# Nanobody design against a Nautiliaceae cofactor biosynthesis protein

A glutamate on a helix, beside a patch of proline, methionine and leucine, is the most distinctive residue of this site. The target is a dinitrogenase iron-molybdenum cofactor biosynthesis domain-containing protein from Nautiliaceae, and the binder is a 121-residue nanobody, numbered sequentially rather than by an antibody scheme. None of these binders has been made or tested; all structures and binding effects are predictions.

Target sequence: MKIAFPTNNKKTIAQHIGLSKGFLIVDTDTNEKIYLENPVMKEVQEKHIKLNGDCGEHGLGTGRVVPPMLKEAGVDAFVGREFGEGMLGNLEYVGIKTIVTDETDIDSFIKNFKI

Starting nanobody: QVQLVESGGGLVQAGGSLRLSCAASGFTFRILIIWWYRQAPGKEREWVAAIGTRYGLTWYADSVKGRFTISRDNAKNTVYLQMNSLKPEDTAVYYCNVQAYVSSTTVETYWGQGTQVTVSA

The two are predicted to dock like this:
Amino acid sequence: MKIAFPTNNKKTIAQHIGLSKGFLIVDTDTNEKIYLENPVMKEVQEKHIKLNGDCGEHGLGTGRVVPPMLKEAGVDAFVGREFGEGMLGNLEYVGIKTIVTDETDIDSFIKNFKI
Amino acid sequence: QVQLVESGGGLVQAGGSLRLSCAASGFTFRILIIWWYRQAPGKEREWVAAIGTRYGLTWYADSVKGRFTISRDNAKNTVYLQMNSLKPEDTAVYYCNVQAYVSSTTVETYWGQGTQVTVSA
Repeated sequence: MKIAFPTNNKKTIAQHIGLSKGFLIVDTDTNEKIYLENPVMKEVQEKHIKLNGDCGEHGLGTGRVVPPMLKEAGVDAFVGREFGEGMLGNLEYVGIKTIVTDETDIDSFIKNFKI
Repeated sequence: QVQLVESGGGLVQAGGSLRLSCAASGFTFRILIIWWYRQAPGKEREWVAAIGTRYGLTWYADSVKGRFTISRDNAKNTVYLQMNSLKPEDTAVYYCNVQAYVSSTTVETYWGQGTQVTVSA
């Protein structure tokens, strides 16, 4: 099973699922890990774009960009602290499960994820 | 070295058609997904269409659905955006964006320089 986590440091689950620097994908059967760079955040860093609050990247549409990217990477589930309705709908459309958690540590989440 | 070269932009009258191309070269590993974005003057950049390389799935923004078609030539590593029934509000710089593996464990993102599309009334 391939589980994706929004992350800024490859260790903890980021608070904002669409504004993390990237996504860590963990295969729970093989323990292989793949890191996907968030294309939205690369543009923000390179162009020094300032983000105000939780607005969605001024039309970059992270809720529409992230689900196709994760689907093409073979992700089965996406873990986050909270999900907006748009993101939930787009994830469901491509067949990716959403898991809400209070855990902050990715390795701890995977250890408690029993299968 | 990785290169993305957009082409096919230009001036066209409303109701006309254009075909954009994004030629990708210098990628050592598999491309994951290819996007078209656009940015009109005074507006924020927005995504337009996407095509995945694994399942061949396509996605479209509501504003272009039914008028634009994204397609891919795997042999040439080239993606096309066929734009039909063009409207003045389609006027923008169109950008190619590629997400590709740079190693077995890392996917990175690349932007093209953009191509201008101008639709006159």

That glutamate, target E72, starts out hydrogen-bonded to the binder's CDR2 backbone. CDR1 rests on helical target residues V65, P68, E72 and A73, while CDR3 runs along the target strand from I34 to E37. Each candidate is made from the incumbent, the best design so far, and compared with it.

1. G52L, Y55P and T109V, placed in the starting design, shift predicted binding very unfavorably and are dropped. Binder G52 and Y55 originally graze target E72, while binder T109 lies on target P39 and makes backbone hydrogen bonds to E37 and K42. The candidate has no reliable pose. Added bulk and a proline may distort CDR2, but the CDR3 mutation could also contribute.

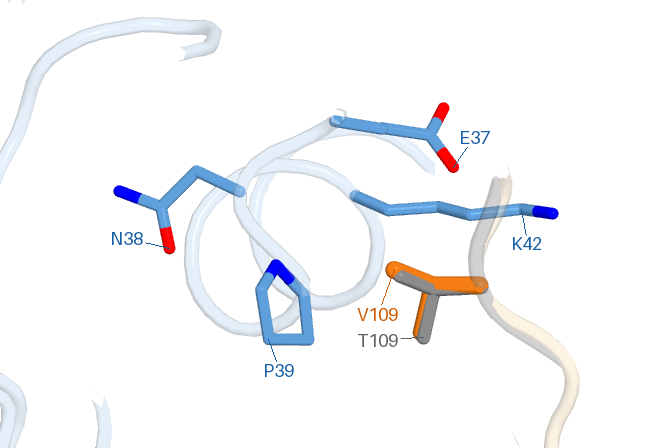
T109V on the earlier pose, with the old side chain gray, the new one orange, and target E37, P39 and K42 blue. Dashes in these pictures mark polar contacts in a single prediction; the description keeps to bonds found in a majority of the models.

2. The T105K, V107L variant, set against the incumbent, is predicted to be a stronger binder and replaces it. Binder T105 and V107 pair with the backbone of the target strand; in their place, K105 lies against target E32 and L107 covers target I34 as well as L36. The pose shifts, moving binder I33 and W35 off target P68 and onto M69 and P39, respectively. Wider nonpolar coverage and a lysine near an acid may both help.

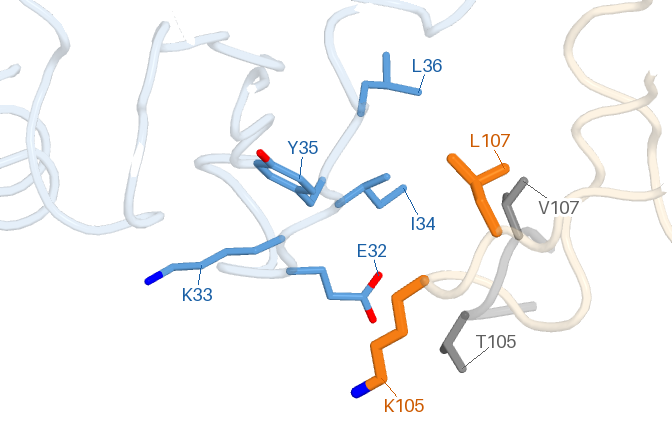
V107L and T105K beside target E32, I34 and L36, with the old binder laid onto the new pose.

3. Y55H, Y101N and L107S are annotated as strongly affinity-reducing in the prediction, so the incumbent stays. Binder Y101 and L107 cover target I34, with L107 also reaching L36, and binder Y55 lies along target K71 and E72. No dependable pose emerges. Small polar side chains are probably poor cover for the hydrophobic face of the strand.

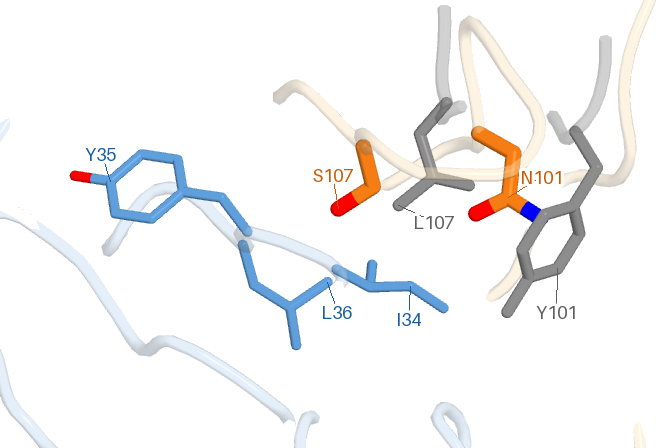
L107S and Y101N beside target I34, Y35 and L36.

4. Carrying L32W and Y101T, the binder is greatly impaired in modelled binding, and neither mutation is kept. In the incumbent, binder L32 meets target A73 and binder Y101 meets target I34. The candidate cannot be placed with confidence. Tryptophan may fit poorly by the helix, or threonine may fall short of the strand.

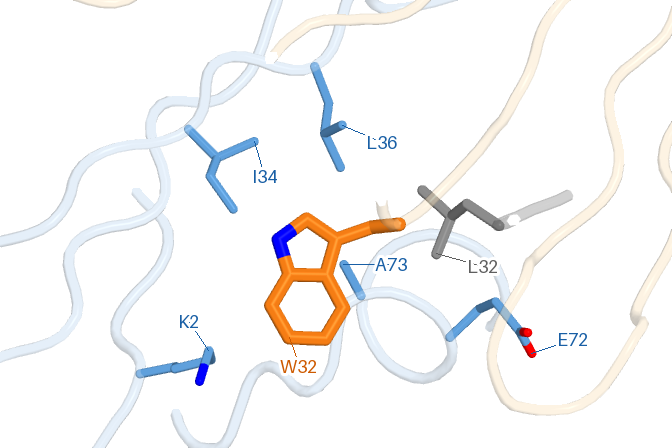
L32W among target I34, L36, E72 and A73.

5. W35K and L57H, introduced into the incumbent, shift computed binding sharply for the worse and are discarded. Binder W35 covers target P39 and M69, and binder L57 rests on target P68, K71 and E72. The new pose is uncertain, but both mutations put polar groups against largely nonpolar surface, a plausible cost.

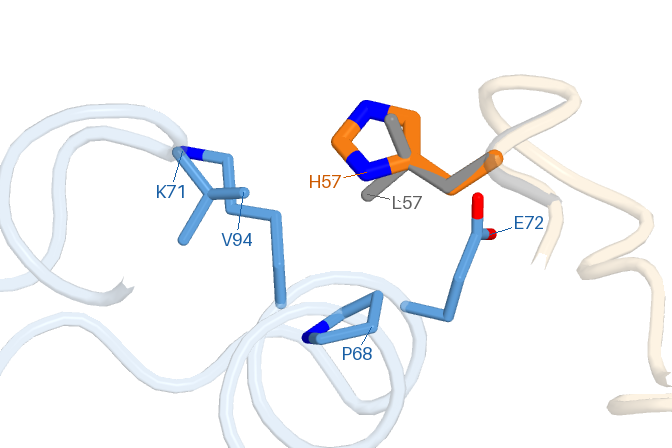
L57H on the earlier pose, near target P68, K71, E72 and V94.

6. The L57F, K105S variant is expected to bind more weakly than the incumbent, which stands. Binder F57 keeps the leucine's contacts and adds target V94, but binder W59 loses target E72. Binder S105 gives up target E32 and only brushes K33 and I34. Either loss might outweigh the extra reach of the ring.

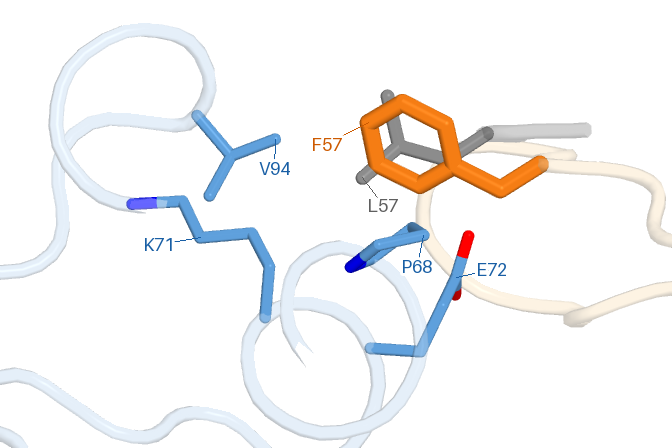
L57F beside target P68, K71, E72 and V94.

7. The predicted annotation for L32Q with S104G is strongly affinity-reducing, and the pair is dropped. Binder L32 sits against target A73, whereas binder S104 hardly meets target E32 and I34. With no trustworthy pose, the cause is open: glutamine may weaken a nonpolar contact, and glycine may loosen CDR3.

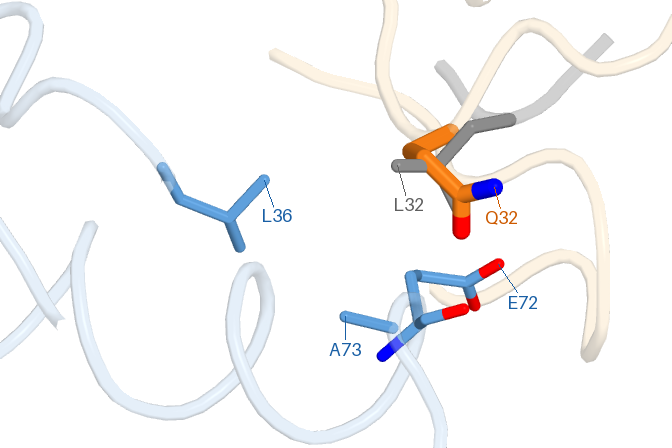
L32Q near target L36, E72 and A73.

8. With G52N, G56H and K105E, the binder falls far below the incumbent in predicted binding and is set aside. Both binder glycines lie by target E72, G56 bonding to it through the backbone, and binder K105 touches target E32. No clear pose results. Side chains at the glycines could disturb the CDR2 turn, while the new glutamate would face another acid.

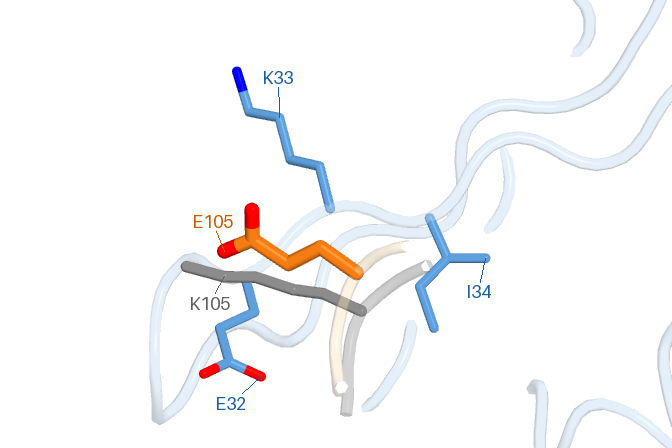
K105E on the earlier pose, beside target E32, K33 and I34.

9. G56L and L57R, placed in the incumbent, move predicted binding steeply downward and are not retained. Both binder positions make backbone hydrogen bonds to target E72, and L57 also lies on target P68 and K71. The candidate's placement is unresolved. Losing glycine may strain the turn, and arginine would bring positive charge near target K71.

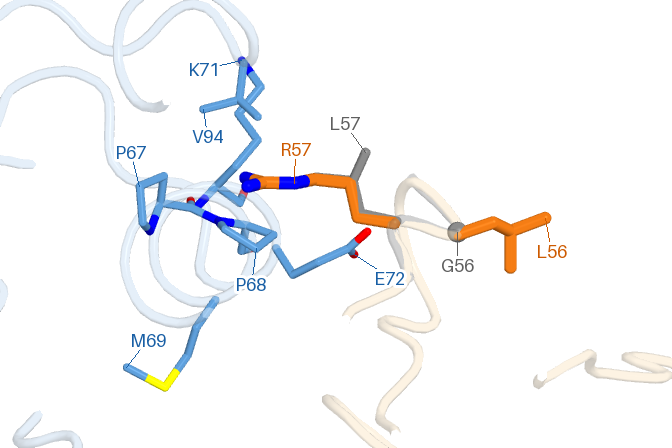
L57R and G56L on the earlier pose, near target P68, K71 and E72.

10. The I33Y, Q99W, S104N variant is a stronger predicted binder and becomes the incumbent. Where binder I33 simply touches target M69, Y33 also hydrogen-bonds to its backbone and reaches E72. Binder Q99 only skims target L36, but W99 spreads over L36, E37, P39 and M69. Binder N104 turns a glancing contact into a hydrogen bond with target E32. Elsewhere, binder R54 gains a bond to the backbone of target E72, while binder W59 loses contact with that residue. The aromatics plausibly fill space between strand and helix, though no mutation is tested alone.

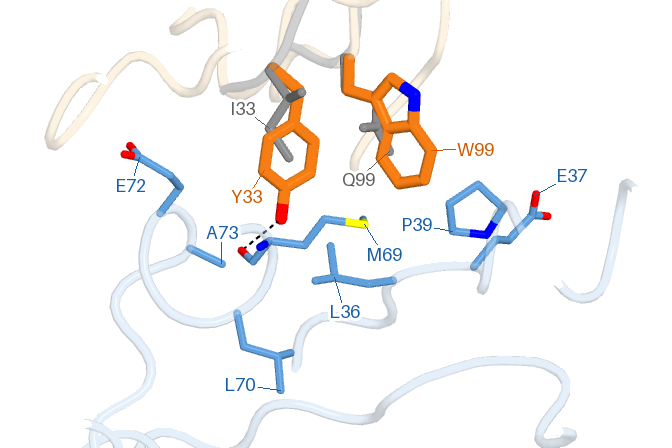
I33Y and Q99W among target L36, P39, M69 and E72.

11. Y33G, T53V and N104S are computed to be strongly affinity-reducing, leaving the incumbent in place. Glycine removes the binder ring that lies on target M69 and E72, along with its hydroxyl. Binder T53 bonds through its backbone to target E72, and binder N104 bonds to target E32. Losing the tyrosine is a likely cost, but there is no credible pose to support that reading.

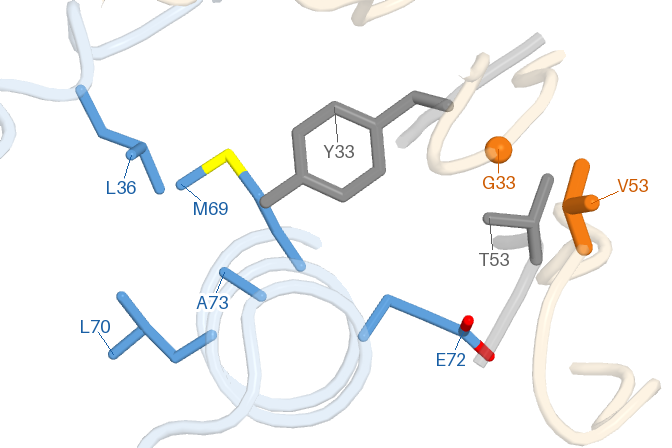
Y33G and T53V near target M69, E72 and A73.

12. Carrying G56K and W99N, the binder is severely impaired in predicted binding, and both mutations are dropped. Binder G56 belongs to the turn holding target E72, and binder W99 spans target L36, P39 and M69. The candidate finds no convincing pose. Asparagine probably leaves that hydrophobic patch underfilled, and lysine may upset the turn.

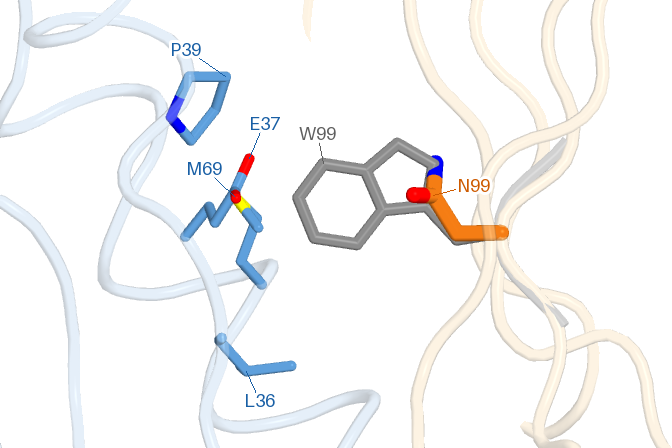
W99N on the earlier pose, beside target L36, E37, P39 and M69.

13. L32F, L57D and K105R, added to the incumbent, shift modelled binding very unfavorably and go no further. Binder L32 contacts target A73, binder L57 contacts target P68, K71 and E72, and binder K105 now only grazes the strand. Aspartate next to target E72 suggests repulsion and lost packing, although the pose is too uncertain to show it.

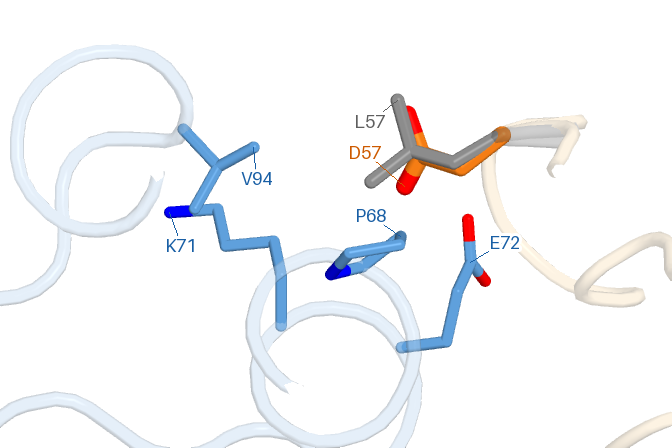
L57D on the earlier pose, near target P68, K71 and E72.

14. The L32F-like substitution L32Y, combined with Y33V and R54L, gives a far weaker predicted binder than the incumbent and is rejected. The original binder residues together cover target M69, E72, A73 and G74, and no reliable pose replaces theirs. Valine and leucine side chains cannot hydrogen-bond to the target backbone as Y33 and R54 do, which may explain part of the loss.

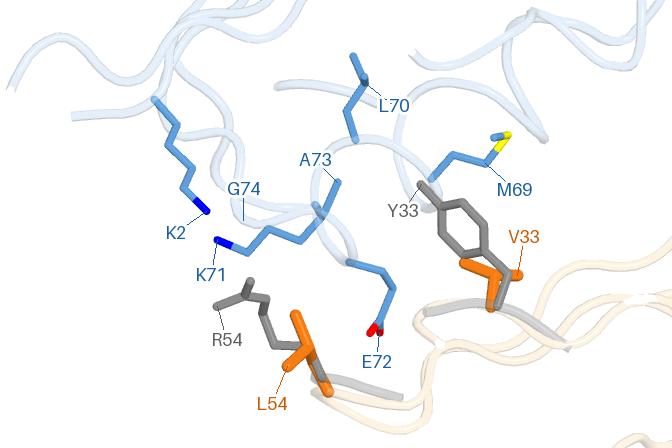
R54L and Y33V on the earlier pose, beside target M69, E72 and G74.

15. L107V with T109K is annotated as affinity-enhancing in the prediction, and this candidate takes over. Binder position 107 returns to valine, trading target I34 for L36. Binder T109 has no steady partner by now, whereas K109 forms a salt bridge with target E37, which binder W99 stops touching. The bridge may outweigh the like charges brought together: binder K109 near target K42, and binder E46 near target E43.

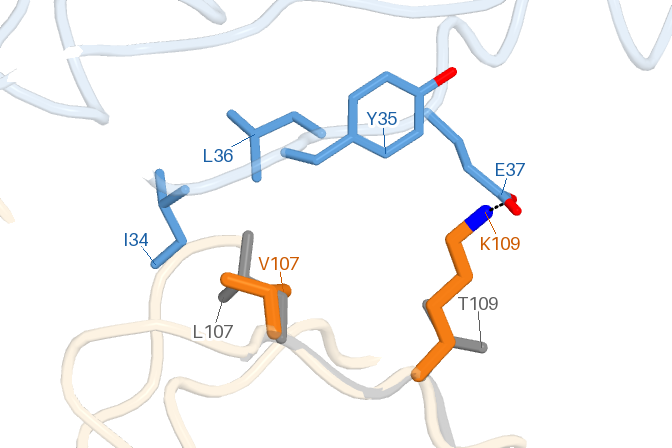
L107V and T109K along target I34, L36 and E37.

16. Bearing L57F, S103M and T106I, the binder is much impaired in computed binding, so the incumbent holds. Binder F57 again adds target V94, and binder positions 103 and 106 have no lasting target contact before or after. Binder W99 regains target E37, but binder N104 and K109 lose their packing on target E32 and E37. CDR3 may be indirectly disturbed, though the contacts do not explain so large a drop.

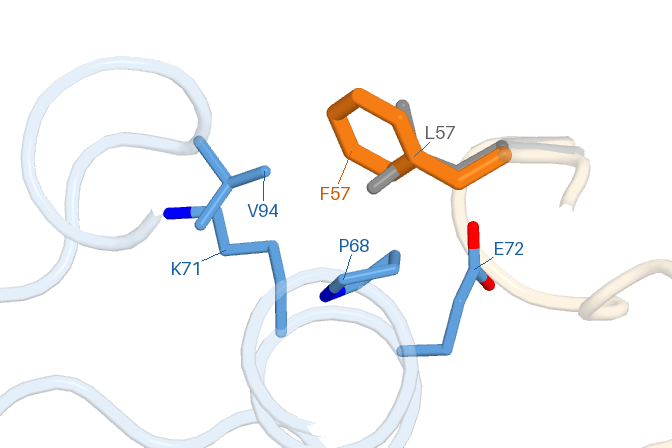
L57F among target P68, K71, E72 and V94.

17. Y55D and V107T, placed in the incumbent, shift expected binding far downward and are discarded. Binder Y55 lies over target K71 and E72, and binder V107 on target L36. The candidate lacks a well-defined pose. Aspartate replaces a ring with a charge that may repel target E72, while threonine puts a hydroxyl into a nonpolar contact.

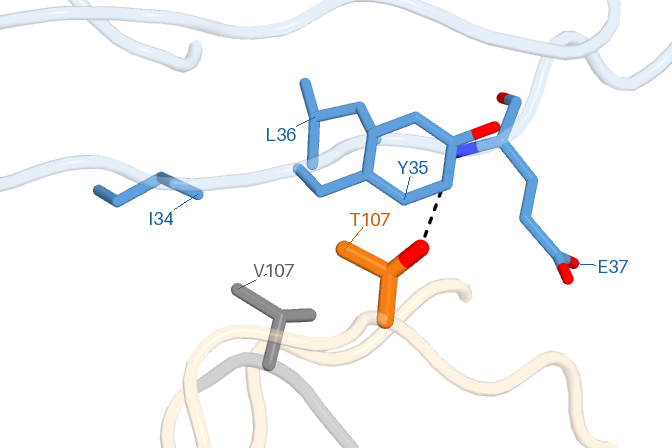
V107T beside target I34, L36 and E37.

18. The Y33Q, R54L variant, set against the incumbent, is predicted to bind far more weakly and is not adopted. Binder Q33 keeps the hydrogen bond and packing with target M69 but loses E72. Binder L54 keeps its own backbone bond to target E72, yet loses the arginine's bond to the target backbone and its packing on E72 and G74. The pose shifts, and binder L32, E44 and N104 lose packing on target A73, K47 and E32, respectively. Removing a positive charge near target K2 apparently does not compensate.

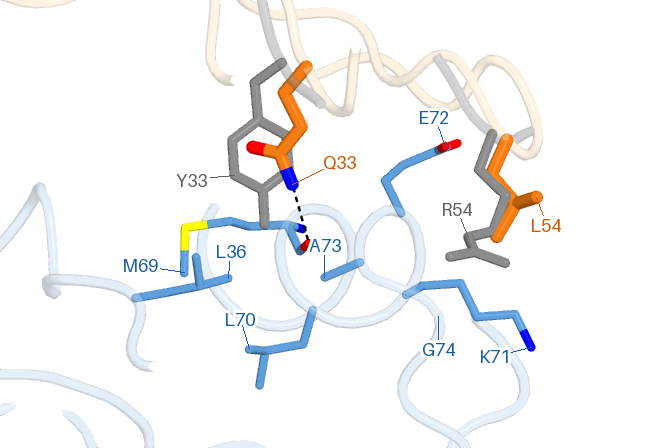
R54L and Y33Q near target M69, E72, A73 and G74.

The best design overall is candidate 15, predicted to bind far better than the start. It carries I33Y, Q99W, S104N, T105K and T109K, with position 107 back at valine.

Final nanobody: QVQLVESGGGLVQAGGSLRLSCAASGFTFRILYIWWYRQAPGKEREWVAAIGTRYGLTWYADSVKGRFTISRDNAKNTVYLQMNSLKPEDTAVYYCNVWAYVSNKTVEKYWGQGTQVTVSA

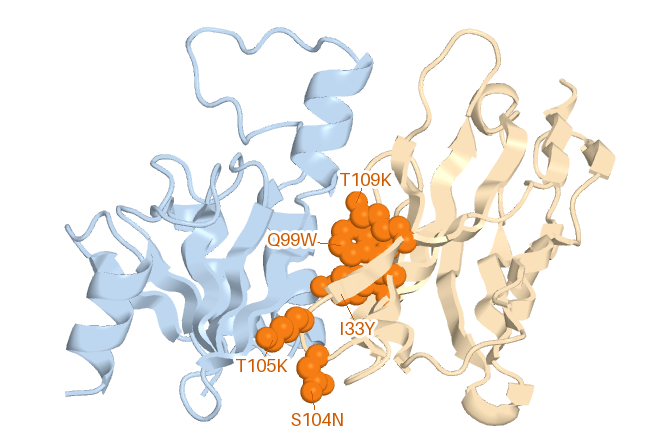
The final complex, with the target pale blue, the binder pale orange and side chains that differ from the start as orange spheres.

The predictions favor a binder that wraps target E72 in backbone hydrogen bonds from CDR2 positions 53 to 57, keeping G52, R54, Y55, G56 and L57. Around target L36, P39 and M69, they favor large aromatics, binder Y33, W35, W59 and W99, with leucine at binder position 32 against target L36 and A73. Along the strand, binder Y101 and a valine or leucine at 107 cover target I34 and L36, while polar N104 and positive K109 meet target E32 and E37. Framework residues E46 and D62 add salt bridges to target K47 and R64, though no candidate varies them.

The predictions disfavor candidates that replace the CDR2 glycines, put acids beside target E72 or E32, shrink the aromatics, or make hydrophobic contacts polar. Extra bulk is no general remedy, since every candidate with an aromatic at binder position 32 or 57 fares worse. Because all mutations come in combinations, these preferences are firmer as a pattern than for any single residue.